Target, a DUF5629 domain-containing protein from Gammaproteobacteria: MSSETPLLIDELETADMLIIDDLHAWQFALNEALLDDADAAAEANQPFASEDILLTIDLVDGRTRRQWQFSYNQIMEAQRQPDGESWLLEGPHRLRCLSAIGGEDEDE

Starting binder, a 123-residue nanobody: QVQLVESGGGLVQPGGSLRLSCAASGFSISDYYMTWVRQAPGKGPEWIATILPSGSVIYDDSTKGRFTISRDNAKNTLYLQMTSLKPEDTALYYCAKHEPKNREPSGDLDDYRGPGTQVTVSS

The two are predicted to dock like this:
């Protein structure tokens, strides 16, 4: 497996915030057991596929709770967009991963 | 009881600077994602920046390099330092509290926000 091509699953593992369909989401979770299964298959040089949910995204938009769920297969099939930052998933949905940088800052 | 109160807005000329404050009570800002958002008349809300419990920060691209989020945990106060202000920055600015990732939502008002402070950039 080449490490030169970014995969959405790798970006998700280090992300601190997601933007889904132009909404900012702070709460999301990856299915750790499913990630472990995929890693085990990769180490055994076996293909891996699953319709089990890998990513769950929760947010409250005003007073309305919204949730998105994507299976392992949907995440692996995501297409990186020409902007080099966002991904197109089935639905359709647009997803961007953001990671925090630096430490605590005071003014100046 | 959770409260967020913004201050520091006002009328400023293009190129000017302002420092906004968000005084929090009823919770510790160091335990939550704390966010600045702005909203101009006739537009939807626009995210500016977020500071995480760790103190790490994320900025929206449109104001990156001009706006700086910070906090003083001892004063339980969040700040937004704005520089090189443009007329396009005219908006109501407010802070918000969000649950950190990988925590269960509280089940209500996870996105607590203050009433906001007006920033007007005009010559």
């Amino acid at each position: 497996m080449s490490s030169e091509t970014p995969l959405l699953i790798d970006e998700l593992e280090t992300a601190d915030m997601l933007i889904i369909d132009d909404l900012h989401a702070w709460q999301f979770a990856l299915n750790e057991a499913l990630l472990d299964d995929a890693d085990a298959a990769a180490e055994a040089n076996q293909p891996f596929a699953s319709e089990d949910i890998l990513l769950t995204i929760d947010l409250v938009d005003g007073r309305t709770r919204r949730q998105w769920q994507f299976s392992y297969n949907q995440i692996m099939e995501a297409q990186r967009q020409p902007d080099g930052e966002s991904w197109l998933l089935e639905g359709p949905h647009r997803l961007r991963c953001l990671s925090a940088i630096g430490g605590e800052d005071e003014d100046e | 009881q959770v409260q967020l109160v913004e201050s520091g807005g006002g009328l400023v000329q293009p190129g000017g600077s302002l420092r906004l404050s968000c005084a929090a009570s009823g919770f510790s800002i160091s335990d939550y994602y704390m966010t600045w958002v702005r909203q101009a008349p006739g537009k939807g809300p626009e995210w500016i920046a977020t500071i995480l419990p760790s103190g790490s920060v994320i900025y929206d691209d449109s104001t990156k390099g001009r706006f700086t989020i910070s906090r003083d945990n001892a004063k339980n106060t969040l700040y937004l330092q704005m520089t090189s202000l443009k007329p396009e920055d005219t908006a109501l600015y407010y802070c918000a509290k969000h649950e950190p990732k990988n925590r269960e939502p509280s089940g209500d008002l996870d996105d607590y926000r203050g009433p906001g402070t007006q920033v007007t950039v005009s010559s």

The site comprised target strands carrying Asp16, Met17 and Trp26 to Leu30, together with the stretch from Leu98 onward. At the start, the binder's CDR3 lay against target Trp26 to Phe28, its CDR2 against target Ala100 and Ile101, and its framework Trp47 against target Met17, His24 and Leu98. Numbering is sequential along each chain, with no antibody scheme. Every structure and binding effect here was computed, not measured.

The first mutant, Y33L, replaced a CDR1 tyrosine that leaned on target Trp26 and hydrogen-bonded to the backbone of target Asp16. Predicted binding was essentially unchanged, so the parent sequence, meaning the best design so far, stayed. Leucine kept only the Trp26 contact, suggesting that the hydrogen bond was dispensable.

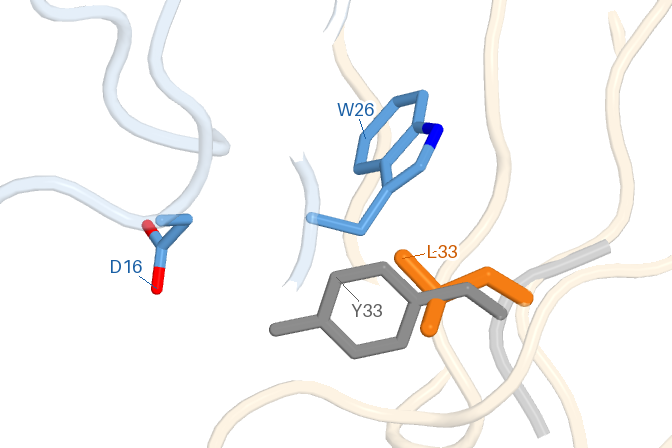
Y33L beside target Asp16 and Trp26, with the old side chain gray, the new one orange and target residues blue. Throughout, dashed lines are the polar contacts of just the one model drawn; only those that persist from model to model count as bonds in the text.

L52E altered a CDR2 leucine resting against target Asp16 and Ala100. With it introduced, the computed verdict was severe impairment. No reliable pose emerged, but a carboxylate would plausibly sacrifice nonpolar packing and be repelled by Asp16.

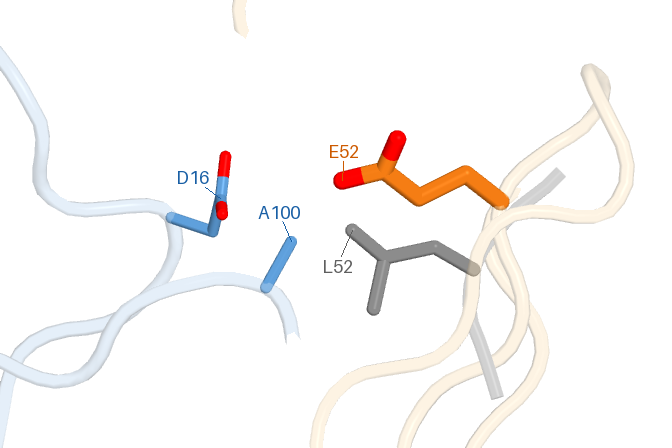
L52E with target Asp16 and Ala100.

S56G removed a CDR2 side chain that sat against target Ala100. I read the prediction as a gain for binding, and this became the parent sequence. Glycine only grazed target Ala100 to Gly103, while binder Ser54 gained a backbone hydrogen bond with target Glu104. Perhaps glycine let the loop settle more comfortably.

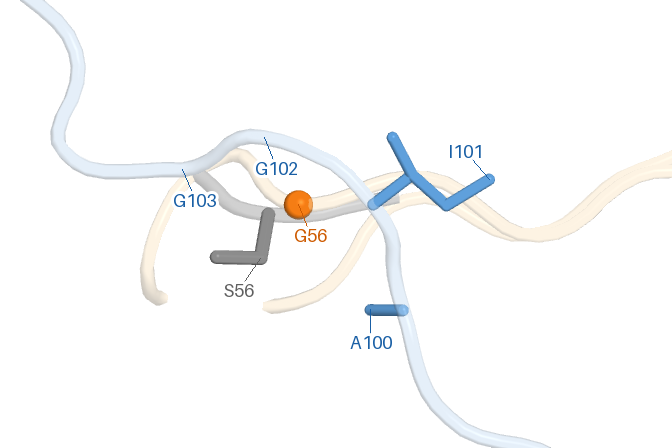
S56G with target Ala100 to Gly103.

S54N changed the serine whose backbone now paired with target Glu104. Predicted affinity was similar to that of the parent sequence. Asparagine kept the bond, as a main-chain interaction would allow.

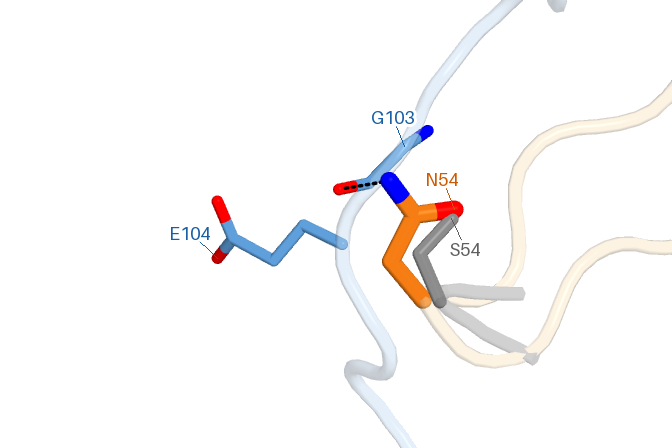
S54N with target Gly103 and Glu104.

L52F put a ring in place of the leucine touching target Asp16 and Ala100. Computed binding decreased. Phenylalanine reached the same partners, but binder Tyr33 lost its hydrogen bond to Asp16. Since Y33L had tolerated that loss, I suspected poor accommodation of the ring itself.

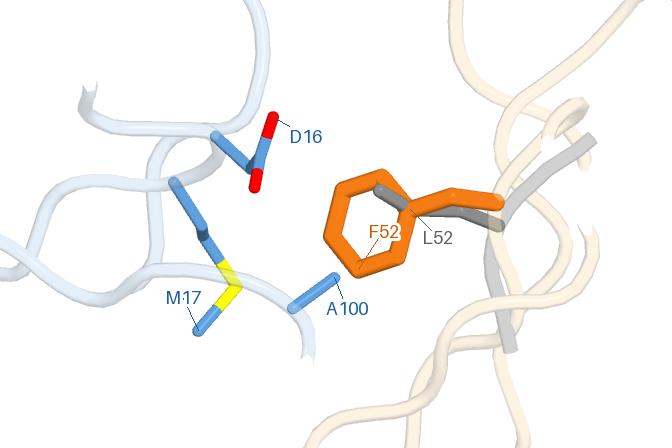
L52F with target Asp16, Met17 and Ala100.

N102D made an acid of a CDR3 asparagine lying against target Ala29. The modelled verdict was no real change. Aspartate held no lasting contact, so the asparagine had probably contributed little.

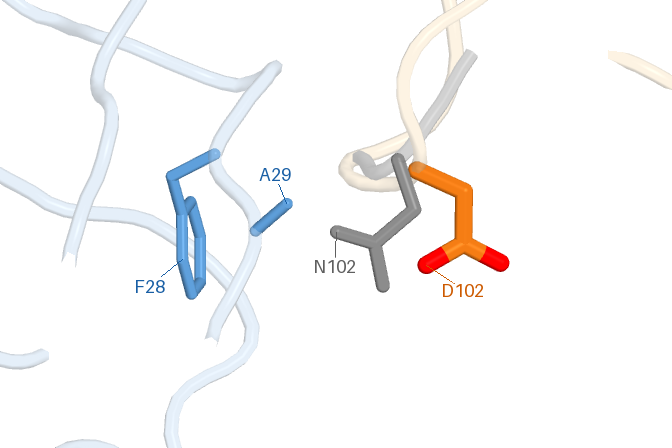
N102D with target Phe28 and Ala29.

P100G replaced a CDR3 proline that only brushed target Trp26 and Gln27. As I saw it, this was a predicted gain, and it joined S56G in the parent sequence. Glycine itself made little contact, but binder Thr50 gained a hydrogen bond to target Trp26, and binder Lys101 bonded to the backbone of target Leu12 and Glu13. Releasing proline's constraint probably let the loop rearrange.

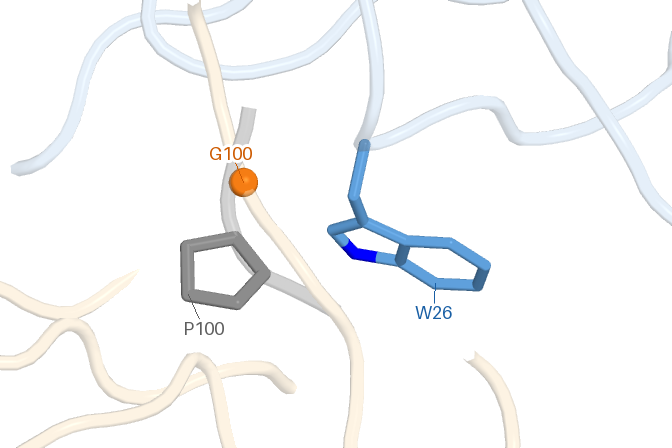
P100G with target Trp26.

G56P stiffened the glycine position skimming target Ala100 to Gly103. Modelled affinity was lower than for the parent sequence. Proline met Ala100 and other contacts reshuffled, with binder Ile58 trading target Ser99 for Asp16 and binder Tyr33 losing its hydrogen bond. The ring may have imposed a less suitable turn.

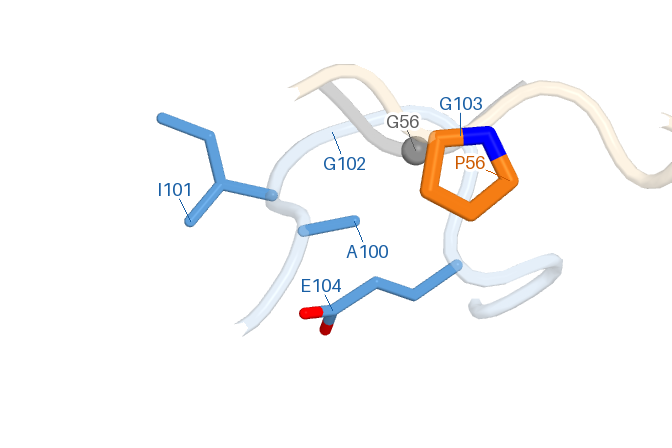
G56P with target Ala100 to Glu104.

N102V replaced the asparagine, which by now shared a backbone hydrogen bond with target Phe28. Predicted binding increased, and the swap was carried forward. Valine kept that bond and nestled against target Gln27 and Ala29. Binder Trp47 and Thr50 picked up target Ile19 and Met17, respectively, though some contacts with target Trp26 went. A beta-branched residue favors extended backbone, which likely suited pairing with this strand.

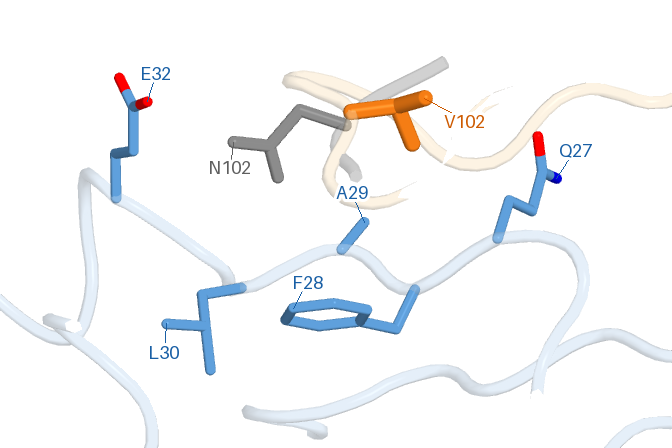
N102V with target Gln27 to Leu30 and Glu32.

R103H exchanged a CDR3 arginine that formed a salt bridge with target Glu32. With histidine there, the computed verdict was impairment. It still touched and hydrogen-bonded to Glu32, but a shorter, mostly neutral side chain was presumably a poor substitute for the charge.

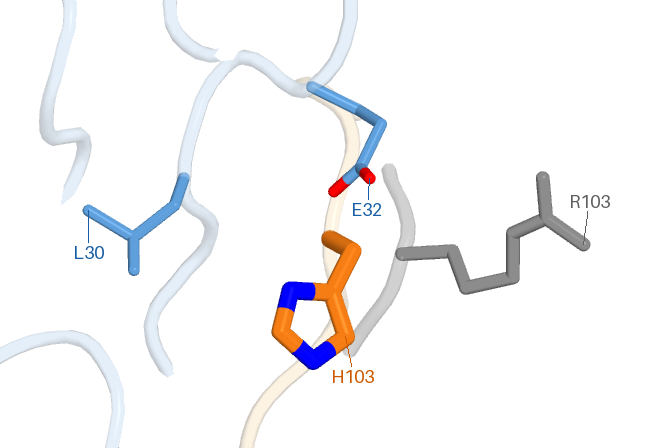
R103H with target Leu30 and Glu32.

G100D added an acidic side chain to a glycine whose backbone was now hydrogen-bonded to that of target Phe28. I read the prediction as a heavy loss. The binder shifted, aspartate scarcely reached target Gln27, and binder Trp47 came off target Ile19. Either bulk or charge could have been responsible.

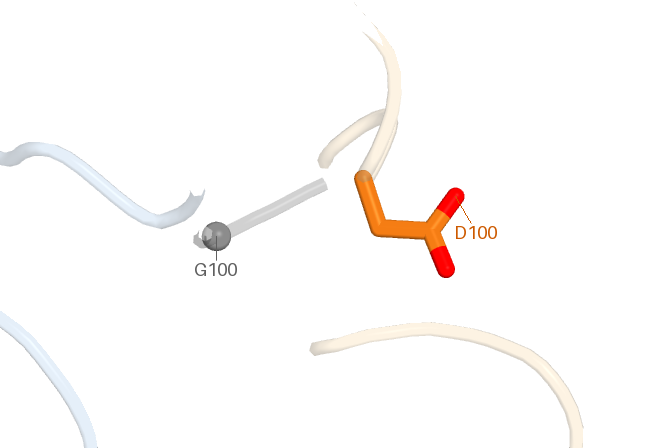
G100D, with the old binder laid onto the new pose.

S54D revisited the serine paired with the backbone of target Glu104. Expected affinity was about level with the parent sequence. Aspartate had no persistent target contact, which argued that this bond was not the main benefit of S56G.

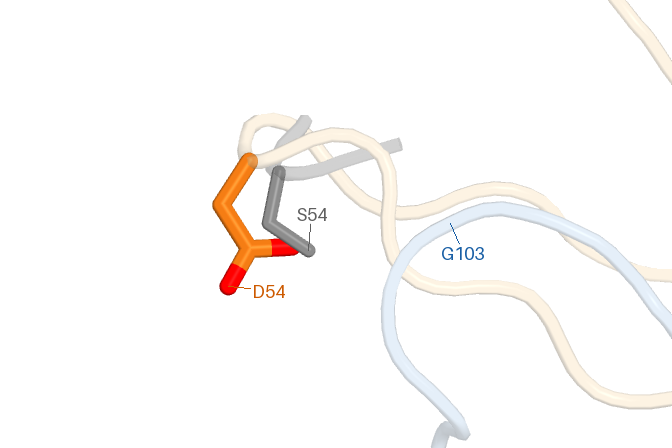
S54D with target Gly103.

I58L reshaped a CDR2 side chain lying across target Leu98, Ser99 and Ala100. The predicted change in binding was negligible. Leucine kept those partners and added target Met17, so either aliphatic shape seemed adequate.

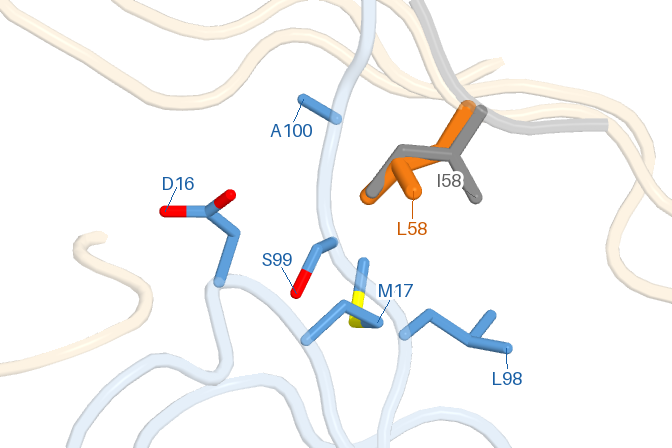
I58L with target Asp16, Met17 and Leu98 to Ala100.

G100N put a neutral amide on the glycine bonded to target Phe28. The modelled verdict was severe impairment. Asparagine made a backbone hydrogen bond to target Gln27 instead, and binder Tyr33, Trp47 and Thr50 all lost packing. Charge alone therefore seemed unlikely to explain G100D.

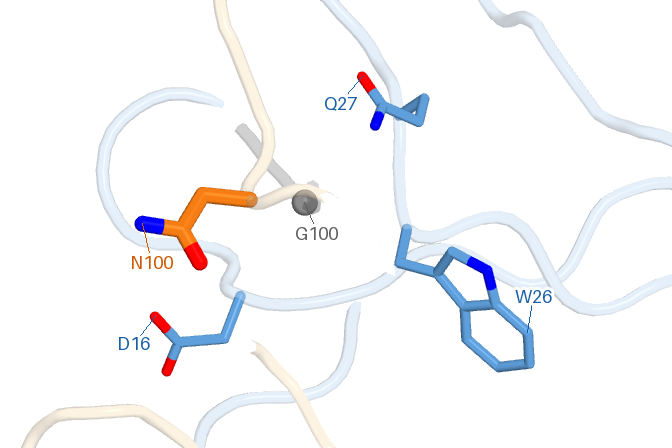
G100N with target Asp16, Trp26 and Gln27.

G100A added just a methyl to the same glycine opposite target Phe28. To my eye, this was a large predicted loss. The pose moved and alanine found no stable contact. The position apparently needed either glycine's small size or backbone angles that other residues adopt poorly.

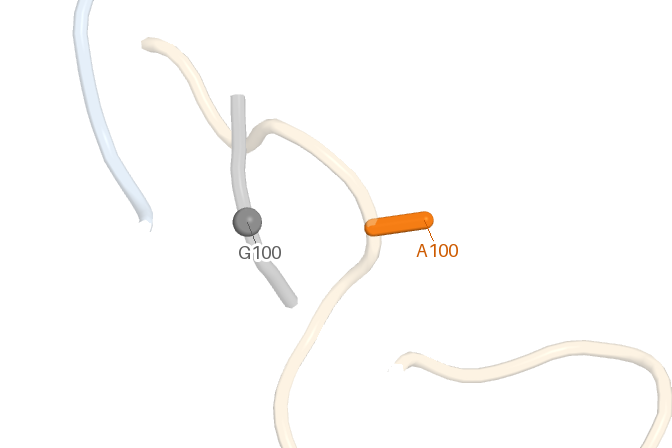
G100A, with the old binder superimposed on the new pose.

L109W enlarged a CDR3 leucine seated against target Gln27, Asp58, Leu59 and Arg65. Computed affinity stayed close to that of the parent sequence. Tryptophan added target Trp26 and Val60 and a backbone hydrogen bond to Arg65, while binder Thr50 left target Met17. The contacts did not explain why broader coverage brought no benefit.

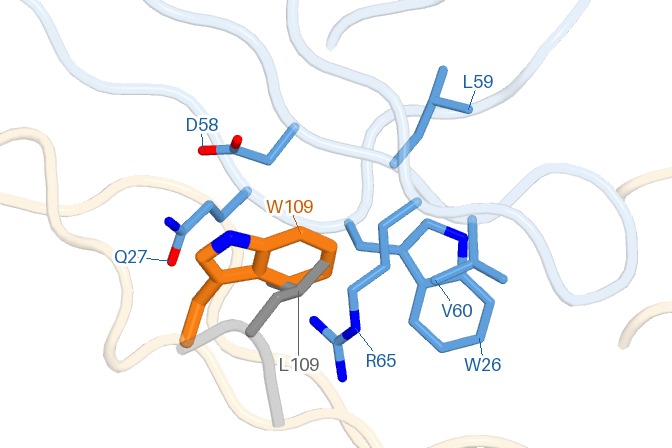
L109W with target Trp26, Gln27, Asp58 to Val60 and Arg65.

G56I placed a branched side chain where glycine lightly touched target Ala100 to Gly103. Predicted binding fell. Isoleucine contacted Ala100, but binder Leu52 lost that partner and binder Val57 lost its backbone bond with target Ile101. The bulk probably propped CDR2 away from the target.

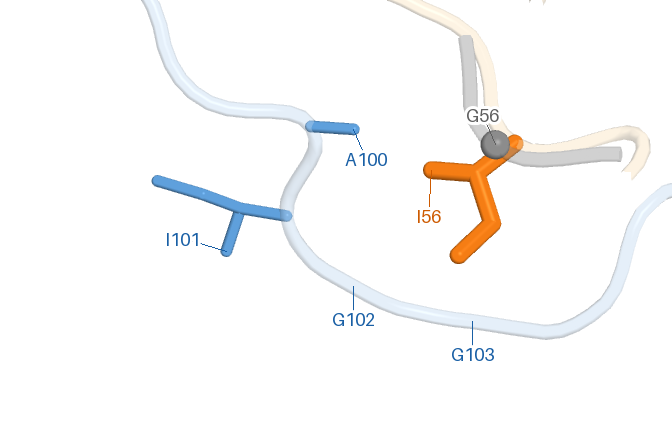
G56I with target Ala100 to Gly103.

V57I lengthened the CDR2 valine whose backbone paired with target Ile101. The computed verdict was no appreciable change. The bond survived, consistent with a position that worked mainly through its backbone.

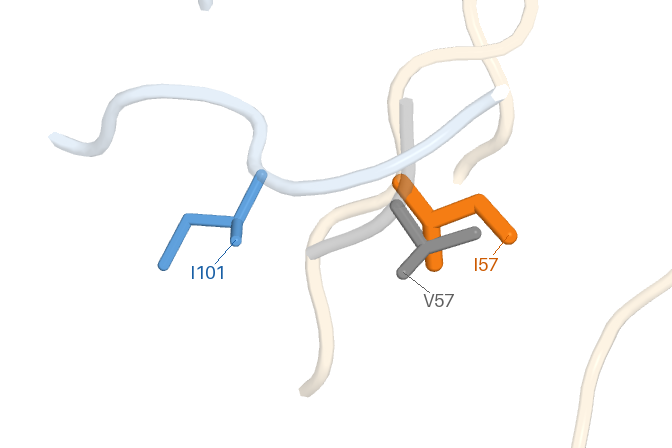
V57I with target Ile101.

The best design overall was S56G+P100G+N102V, predicted to bind far better than the start and with a confidently modelled interface: QVQLVESGGGLVQPGGSLRLSCAASGFSISDYYMTWVRQAPGKGPEWIATILPSGGVIYDDSTKGRFTISRDNAKNTLYLQMTSLKPEDTALYYCAKHEGKVREPSGDLDDYRGPGTQVTVSS

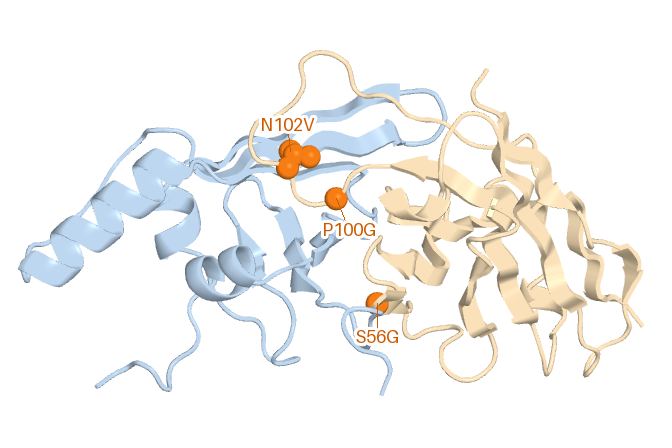
The final complex, with the target pale blue, the binder pale orange and the side chains changed by S56G+P100G+N102V as orange spheres.

For this target, the predictions favored a binder that brought its backbone close in two places. In CDR3, that meant Gly100 and a strand-friendly Val102 pairing with target Phe28, with positive Arg103 facing target Glu32. In CDR2, it meant Gly56 beside the backbone bond from Val57 to target Ile101, flanked by medium aliphatic side chains: leucine at 52, and isoleucine or leucine at 58. Binder Trp47, His98 and Lys101 also lined the interface but were never varied, while positions 33, 54, 57 and 109 tolerated the swaps tried without benefit. The predictions disfavored an acid or an aromatic ring at binder position 52, histidine at 103, and every alternative to glycine tried at 56 and, above all, at 100.